The starting design was a nanobody (VHH) modelled against a mostly helical surface of a winged helix-turn-helix transcriptional regulator.

Target sequence: MIDVMGQDKLTEKIIKLLREDPGQSVKELARKLGVNRIFLSGYLKALESQGYIRSKQIGPARVYFNSDRGRGRT

Starting nanobody: EVQLVESGGGVVQPGGSLRLSCAASGFSISNKVLYWYRQAAGIERELIASIDYYGNTEYVDSVKGRFTISRDNSENTMYLQMNSLRAEDTGLYYCAALDVDRRLGRITIYWGQGTLVTVSS

Predicted complex (target, then binder):
């Protein structure tokens, strides 16, 4: 059973989840990842500040997307 | 060289108030997500509050309405105002900061050493 969640693996899992289903909330991601929602909210903000992901406020919810533009791919 | 130092803990009566400080050195808090955790005897450390770079806050239900987290980037310090204290609030209070190394995709948590809060009934 997969049970170890290092920071490197947590970031990879977040990116994978958002690739499969873009626009998830922190609550949805926390449930799928099995992590504390308030901790994950901060984790996602840290990833966003570094350009790994983006977010959008939709009503009371903030939803997240992978960042694949503006990173430079050429 | 990176250091978080909590202060402001002490002994209070139920219903009393305390204000905790978390002073950072060796890094700037201005771009960090900050947390307060607490640990009662015999229990795992629990997250109780968070504040982001924009000042948005979140709280666990057990402290909501009684505790207020805040930050002062110019003083490089985070605070926790604790009101209406109860016996179950007794414990060691730790501040924490999330740091991200973009080159490695790593997130590191820096911890303070803790300050003791005792609510004597």
């Amino acid at each position: 059973m997969i049970d170890v969640m290092g920071q490197d693996k947590l970031t990879e899992k977040i990116i994978k989840l958002l690739r499969e289903d873009p626009g998830q909330s922190v609550k949805e991601l926390a449930r799928k990842l099995g992590v504390n929602r308030i901790f994950l909210s901060g984790y996602l903000k840290a990833l966003e500040s570094q350009g790994y992901i983006r977010s959008k406020q939709i009503g009371p919810a903030r939803v997240y997307f992978n960042s694949d533009r503006g990173r430079g791919r050429t | 060289e990176v250091q978080l130092v909590e202060s402001g803990g002490g002994v209070v009566q139920p219903g009393g108030s305390l204000r905790l400080s978390c002073a950072a050195s060796g890094f700037s808090i201005s771009n960090k997500v900050l947390y307060w955790y607490r640990q009662a005897a015999g229990i795992e450390r629990e997250l109780i509050a968070s504040i982001d770079y924009y000042g948005n806050t979140e709280y666990v239900d057990s402290v909501k309405g009684r505790f207020t987290i805040s930050r002062d980037n110019s003083e490089n310090t985070m605070y926790l105002q604790m009101n209406s204290l109860r016996a179950e609030d007794t414990g060691l209070y730790y501040c924490a900061a999330l740091d991200v190394d973009r080159r490695l995709g790593r997130i590191t948590i820096y911890w303070g050493q803790g300050t003791l809060v005792t609510v004597s009934s």

Residues are numbered sequentially along each chain, not by an antibody scheme. All structures and binding outcomes were computed, and none was tested by experiment.

In the binder's CDR1, Val33 lay against target Gly42, while Tyr35 packed on target Phe39 and hydrogen-bonded to its backbone. Framework Leu47 covered target Ile38 and Phe39. In CDR2, Asp52 and Tyr53 met target Lys45, and Glu58 formed a salt bridge with target Arg37. CDR3 laid Leu98, Val100, Ile107 and Ile109 along the target helix from Phe39 to Gln50, while its Arg102 reached target Gln50 and Tyr52 and its Arg106 paired with target Asp8.

## Variant 1: Y53D and I107L

The binder was changed at Tyr53, which had touched target Lys45 and Ser49, and at Ile107, which had rested on target Tyr43 and Leu47. No net effect on binding was predicted, and the starting design remained the current lead. Asp53 made no lasting contact, and binder Arg102 stopped packing on target Gln50, but Leu107 kept both partners and added target Ala46. Either both mutations were tolerated or their effects cancelled.

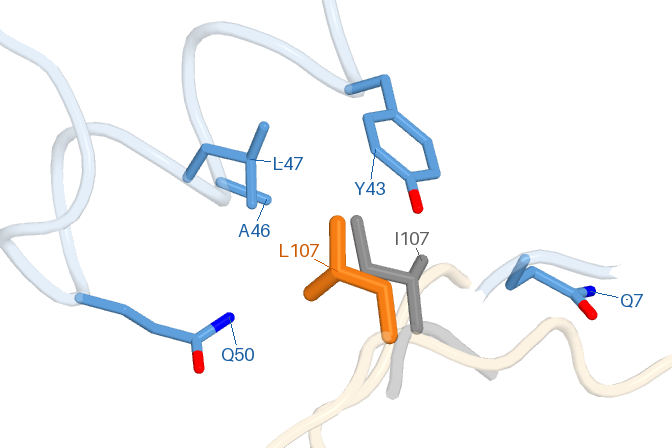
Mutation I107L, with the old side chain in gray, the new one in orange, and target residues including Tyr43, Ala46 and Leu47 in blue. In every panel, a dashed line is a polar contact in that particular model; only those that persist from model to model count as bonds in the text.

## Variant 2: D52P

Binder Asp52 had packed against target Lys45 and formed a salt bridge with it. The binder bearing D52P was predicted to engage the target more tightly, and it became the current lead. Pro52 still touched Lys45, but the salt bridge disappeared, along with Tyr53's packing on that lysine and Glu58's hydrogen bond to target Ser41. These losses did not explain the gain. Proline restricts the backbone and may have held CDR2 in a favorable shape.

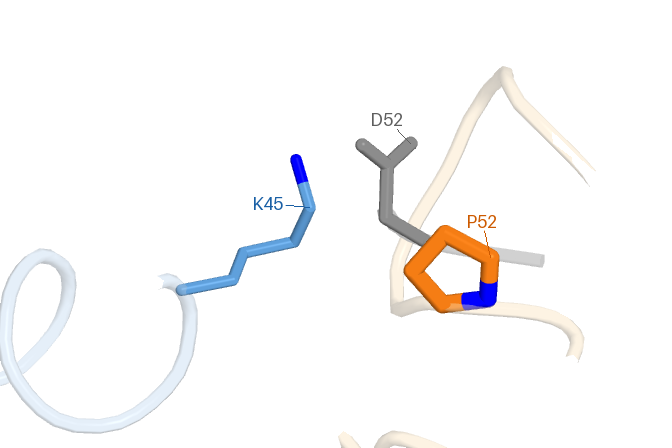
Mutation D52P beside target Lys45.

## Variant 3: V100Q

Binder Val100 had sat against target Ala46 and Gln50. When V100Q was made, predicted binding stayed put, and the mutation was not kept. Gln100 preserved both contacts and hydrogen-bonded to target Ser49, while binder Leu98 gained contact with target Gly42. The new bond may only have repaid the cost of taking water from the amide.

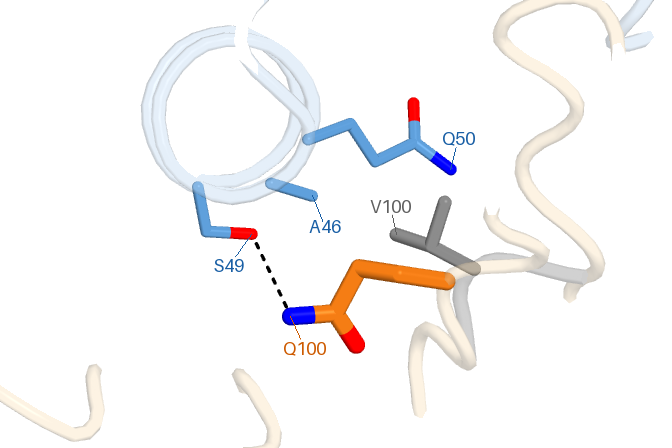
Mutation V100Q with target Ala46, Ser49 and Gln50.

## Variant 4: P52Q and L98H

These mutations replaced Pro52, which had touched target Lys45, and Leu98, which lay on target Phe39 in the current lead. A large predicted impairment followed, and both were discarded. The complex could not be modelled with confidence, so the new contacts were unknown. A looser CDR2 or a polar histidine on a hydrophobic patch could have been responsible.

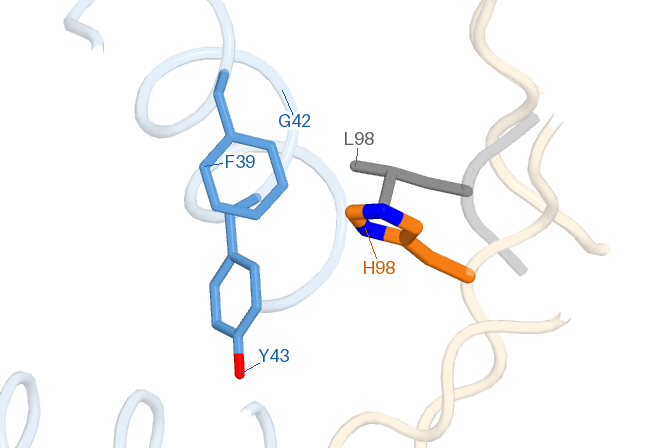
Mutation L98H with target Phe39, Gly42 and Tyr43.

## Variant 5: Y35F and R106K

Binder Tyr35 had held target Phe39 by packing and a hydrogen bond, whereas Arg106 only grazed target Asp8 in the current lead. The binder bearing Y35F and R106K was predicted to engage far less tightly and was set aside. No reliable pose emerged. Lysine conserves the charge, but phenylalanine lacks the hydrogen-bonding hydroxyl, making Y35F the likelier, though unproven, cause.

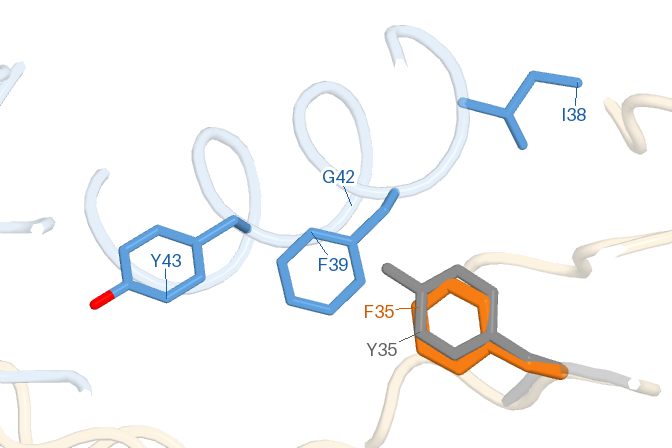
Mutation Y35F, overlaid on the current lead's pose, near target Ile38 and Phe39.

## Variant 6: Y54H and L98H

Binder Tyr54 had brushed target Lys45, and Leu98 had leaned on target Phe39. With histidine at both positions, predicted binding fell sharply, and the current lead stood. The binder's placement was uncertain. Both variants containing L98H had now fared badly, which cast suspicion on it without isolating it.

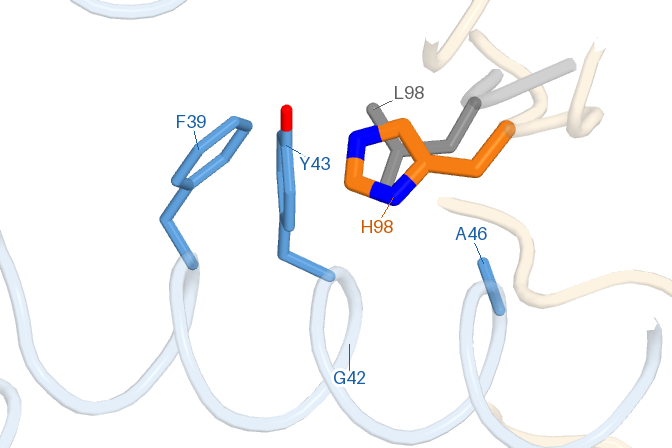
Mutation L98H among target Phe39, Gly42, Tyr43 and Ala46.

## Variant 7: Y35V and S50W

The binder was altered at Tyr35, the partner of target Phe39, and at Ser50, which had scarcely reached target Ile38. The predicted result was a severe loss of binding, and neither mutation was retained. There was no dependable model of the contacts. Valine removed both ring and hydroxyl, while tryptophan may have been too bulky beside Ile38.

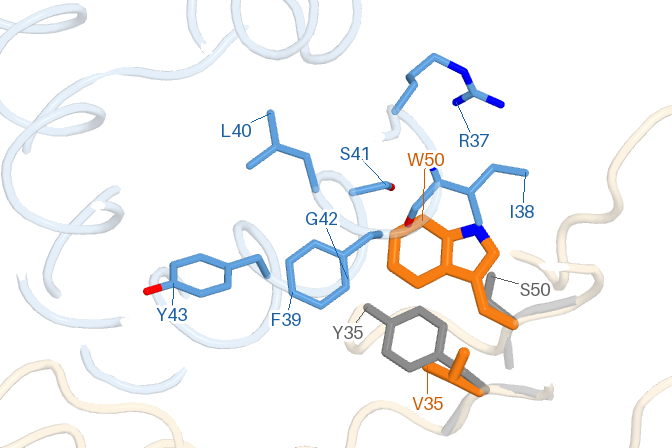
Mutations Y35V and S50W, overlaid on the current lead's pose, along target Arg37 to Tyr43.

## Variant 8: Y35T

Here Tyr35, with its two interactions with target Phe39, was replaced alone. The Y35T binder was expected to hold the target far more weakly than the current lead and was dropped. It could not be placed confidently. This one substitution sufficed for the loss, probably because threonine is too short to cover Phe39 or carry its hydroxyl to the target backbone.

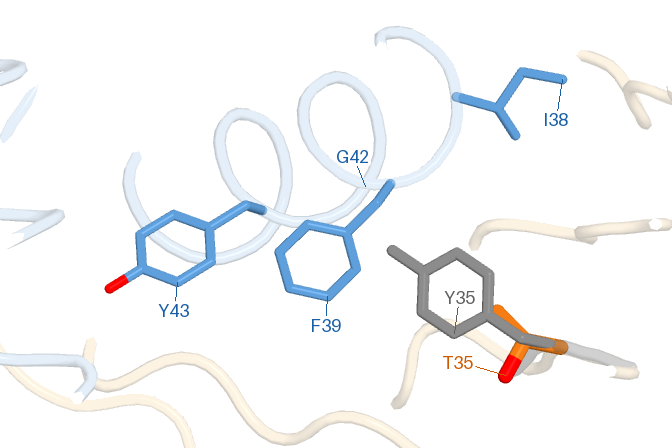
Mutation Y35T, overlaid on the current lead's pose, near target Phe39 and Gly42.

## Variant 9: V33M

Binder Val33 had fitted against target Gly42. When V33M was introduced, predicted binding went down, so valine stayed. Met33 touched target Lys45 as well as Gly42, but binder Gly105 lost the backbone hydrogen bond to target Tyr52 that it made in the current lead. Glycine lets a partner approach a helix closely, and the longer methionine may have disturbed that fit.

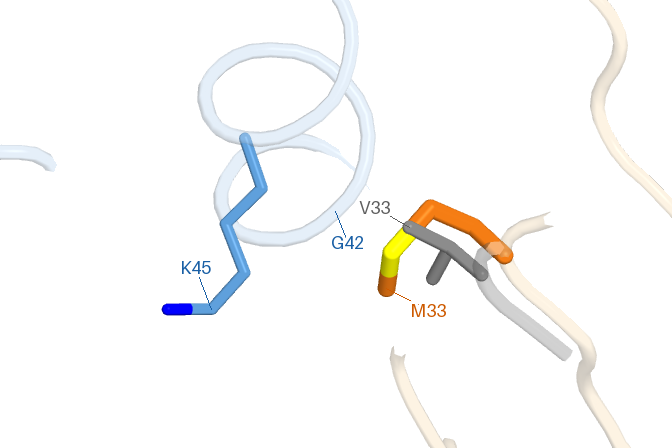
Mutation V33M with target Gly42 and Lys45.

## Variant 10: Y59F and G105T

This variant changed Tyr59, in marginal contact with target Ile38, and Gly105, whose backbone had bonded to target Tyr52. Modelled binding was impaired, and the pair was not adopted. Phe59 remained marginal, while Thr105 lost the bond and only skimmed target Asp8. Binder Trp111 gained contact with target Asp3, but Ile107 left target Leu47. The branched threonine may have shifted CDR3, although Y59F could not be excluded.

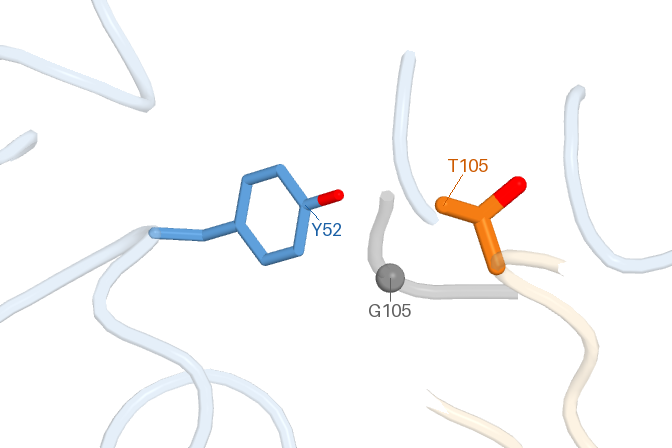
Mutation G105T beside target Tyr52.

## Variant 11: Y54F and I107E

Binder Tyr54 had lightly touched target Lys45, and Ile107 had packed against target Tyr43 and Leu47. The binder carrying Y54F and I107E was predicted to bind much less tightly than the current lead, which was retained. No trustworthy complex was obtained. Placing a carboxylate on a hydrophobic surface seemed the more probable cause, though neither mutation was tested alone.

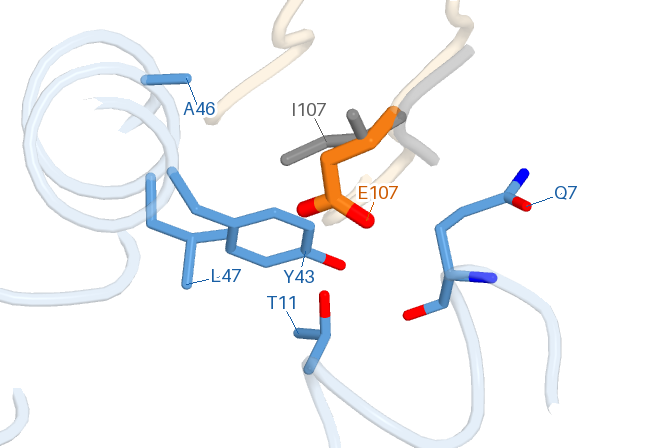
Mutation I107E, overlaid on the current lead's pose, near target Gln7, Thr11, Tyr43 and Leu47.

## Variant 12: Y35V and T108K

Binder Tyr35 had engaged target Phe39, while Thr108 had no persistent target contact. With Y35V and T108K, computed binding dropped steeply, and the variant was rejected. Its pose was unresolved. The result matched the other Tyr35 replacements and so said little about Lys108.

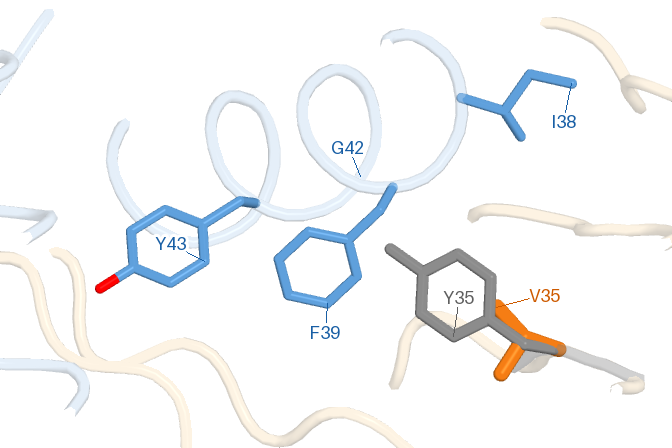
Mutation Y35V, overlaid on the current lead's pose, near target Ile38, Phe39 and Tyr43.

## Variant 13: V100S and G105T

The binder was mutated at Val100, which had covered target Ala46 and Gln50, and at Gly105, the backbone partner of target Tyr52. A large impairment was predicted, leaving the current lead in place. No contacts could be assigned reliably. Serine may have been too small to pack as valine and glutamine had, compounding any cost of threonine.

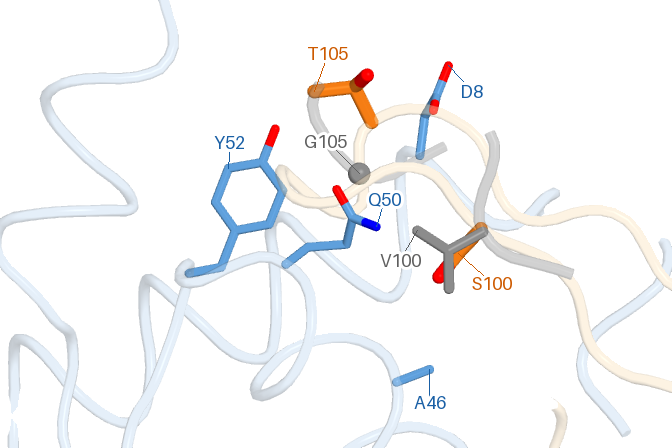
Mutations V100S and G105T, overlaid on the current lead's pose, with target Asp8, Ala46, Gln50 and Tyr52.

## Variant 14: Y54D and G105R

Binder Tyr54 had made only glancing contact with target Lys45, and Gly105 had hydrogen-bonded to target Tyr52. The binder bearing Y54D and G105R was predicted to engage more tightly and became the current lead, with Pro52 retained. Asp54 packed on Lys45 and formed a salt bridge with it, and binder Tyr53 regained its packing there. Arg105 lay against Tyr52 and bonded to the backbone of target Arg69. Either the charge pairing or arginine's longer reach could have supplied the gain.

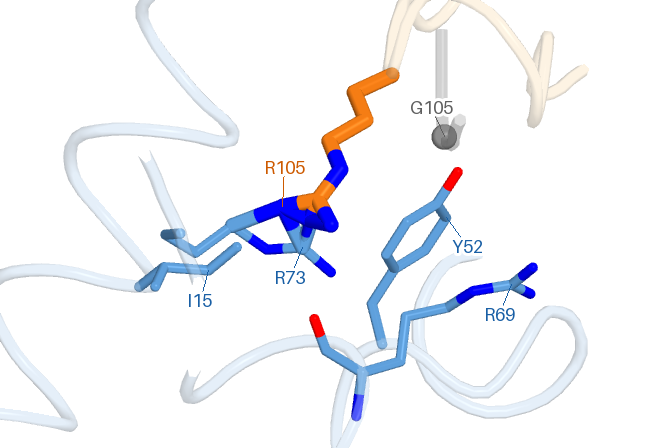
Mutation G105R with target Ile15, Tyr52, Arg69 and Arg73.

## Variant 15: Y53N

Binder Tyr53 had rested on target Lys45 and hydrogen-bonded to its backbone. When Y53N was made, predicted binding held about level, and tyrosine was kept. Asn53 still touched Lys45 but bonded to target Ser49 instead, apparently an even exchange.

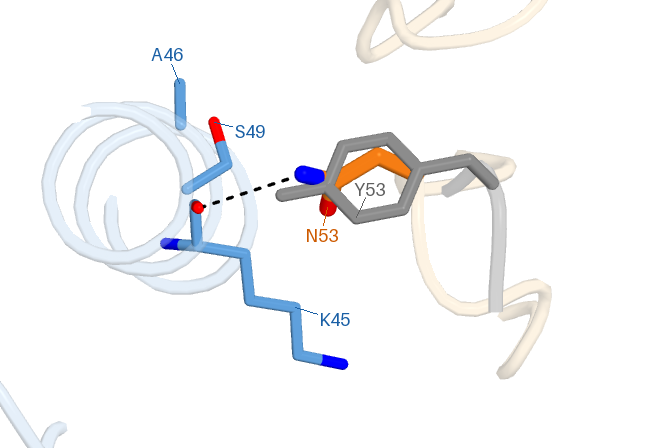
Mutation Y53N with target Lys45, Ala46 and Ser49.

## Variant 16: Y53F and D54Y

The binder was changed at Tyr53 and Asp54, which had met target Lys45 through a hydrogen bond and a salt bridge, respectively. Predicted binding was enhanced, and this variant became the current lead. Phe53 packed on target Ala46 and Ser49, while the restored Tyr54 lay along Lys45 and hydrogen-bonded to target Glu48. Binder Arg102 gained hydrogen bonds to target Gln50 and Gly51 and packed on target Tyr52, which Arg105 relinquished. Since Tyr54 had contributed little contact earlier, removing its neighbor's hydroxyl may have let both rings settle.

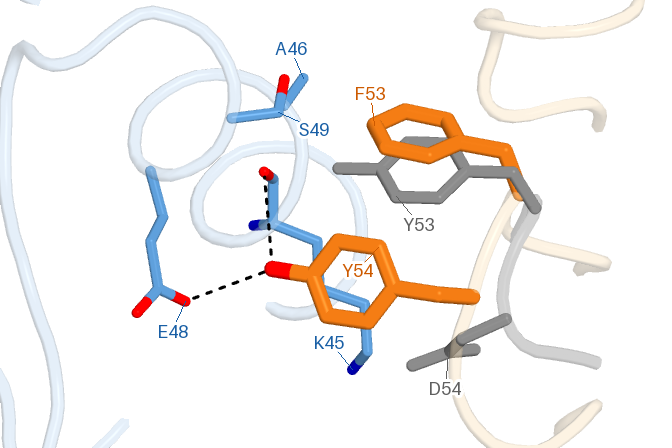
Mutations Y53F and D54Y with target Lys45, Ala46, Glu48 and Ser49.

## Variant 17: V33Y and R102M

Binder Val33 had sat on target Gly42, and Arg102 had contacted target Gln50, Gly51 and Tyr52. The binder bearing V33Y and R102M was predicted to engage far less tightly and was not kept. Modelling gave no convincing arrangement. Tyrosine may have crowded Gly42, in keeping with V33M, while methionine lacked arginine's hydrogen-bonding group. The two effects could not be separated.

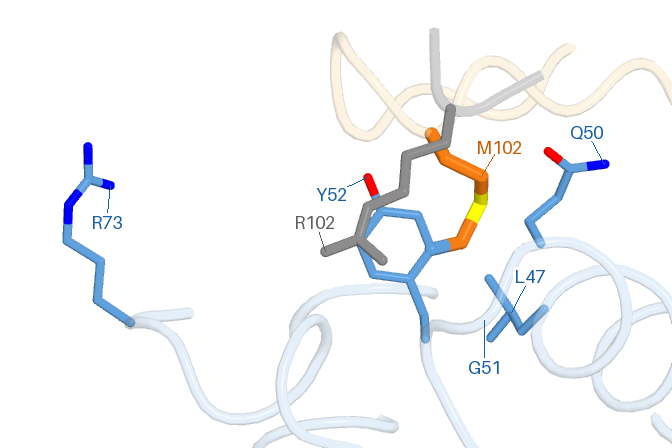
Mutation R102M near target Gln50, Gly51 and Tyr52.

## The final design and what the target favored

Variant 16 ranked best overall, with predicted binding far better than that of the start. Its net mutations were D52P, Y53F and G105R.

Final nanobody: EVQLVESGGGVVQPGGSLRLSCAASGFSISNKVLYWYRQAAGIERELIASIPFYGNTEYVDSVKGRFTISRDNSENTMYLQMNSLRAEDTGLYYCAALDVDRRLRRITIYWGQGTLVTVSS

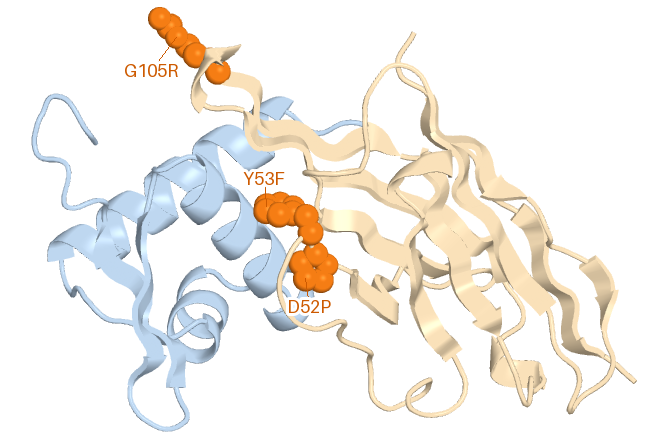
The final complex, with the target in pale blue, the binder in pale orange, and the side chains changed by D52P, Y53F and G105R as orange spheres.

The predictions favored a close, largely hydrophobic fit along the target helix from Ile38 to Gln50. The firmest preferences were binder Tyr35, offering a ring and hydroxyl to target Phe39, and a compact Val33 over target Gly42. Paired mutations suggested that binder positions 98 and 107 should stay aliphatic near target Phe39 and Tyr43, while position 100 accepted valine or glutamine. Binder Leu47, Glu58 and Ile109 also lined the interface but were never varied.

Around target Lys45, the best predicted arrangement was binder Pro52, Phe53 and Tyr54, which needed no salt bridge to that lysine, and position 53 had also tolerated asparagine. Binder Arg102 held target Gln50 to Tyr52 through packing and hydrogen bonds. Binder Arg105 was not among the final steady contacts, so its contribution remained uncertain.

The predictions argued against replacing the binder's Tyr35 or enlarging its Val33. Less certainly, because these mutations came in pairs, they disfavored histidine at 98, serine at 100, threonine at 105 and a negative charge at 107.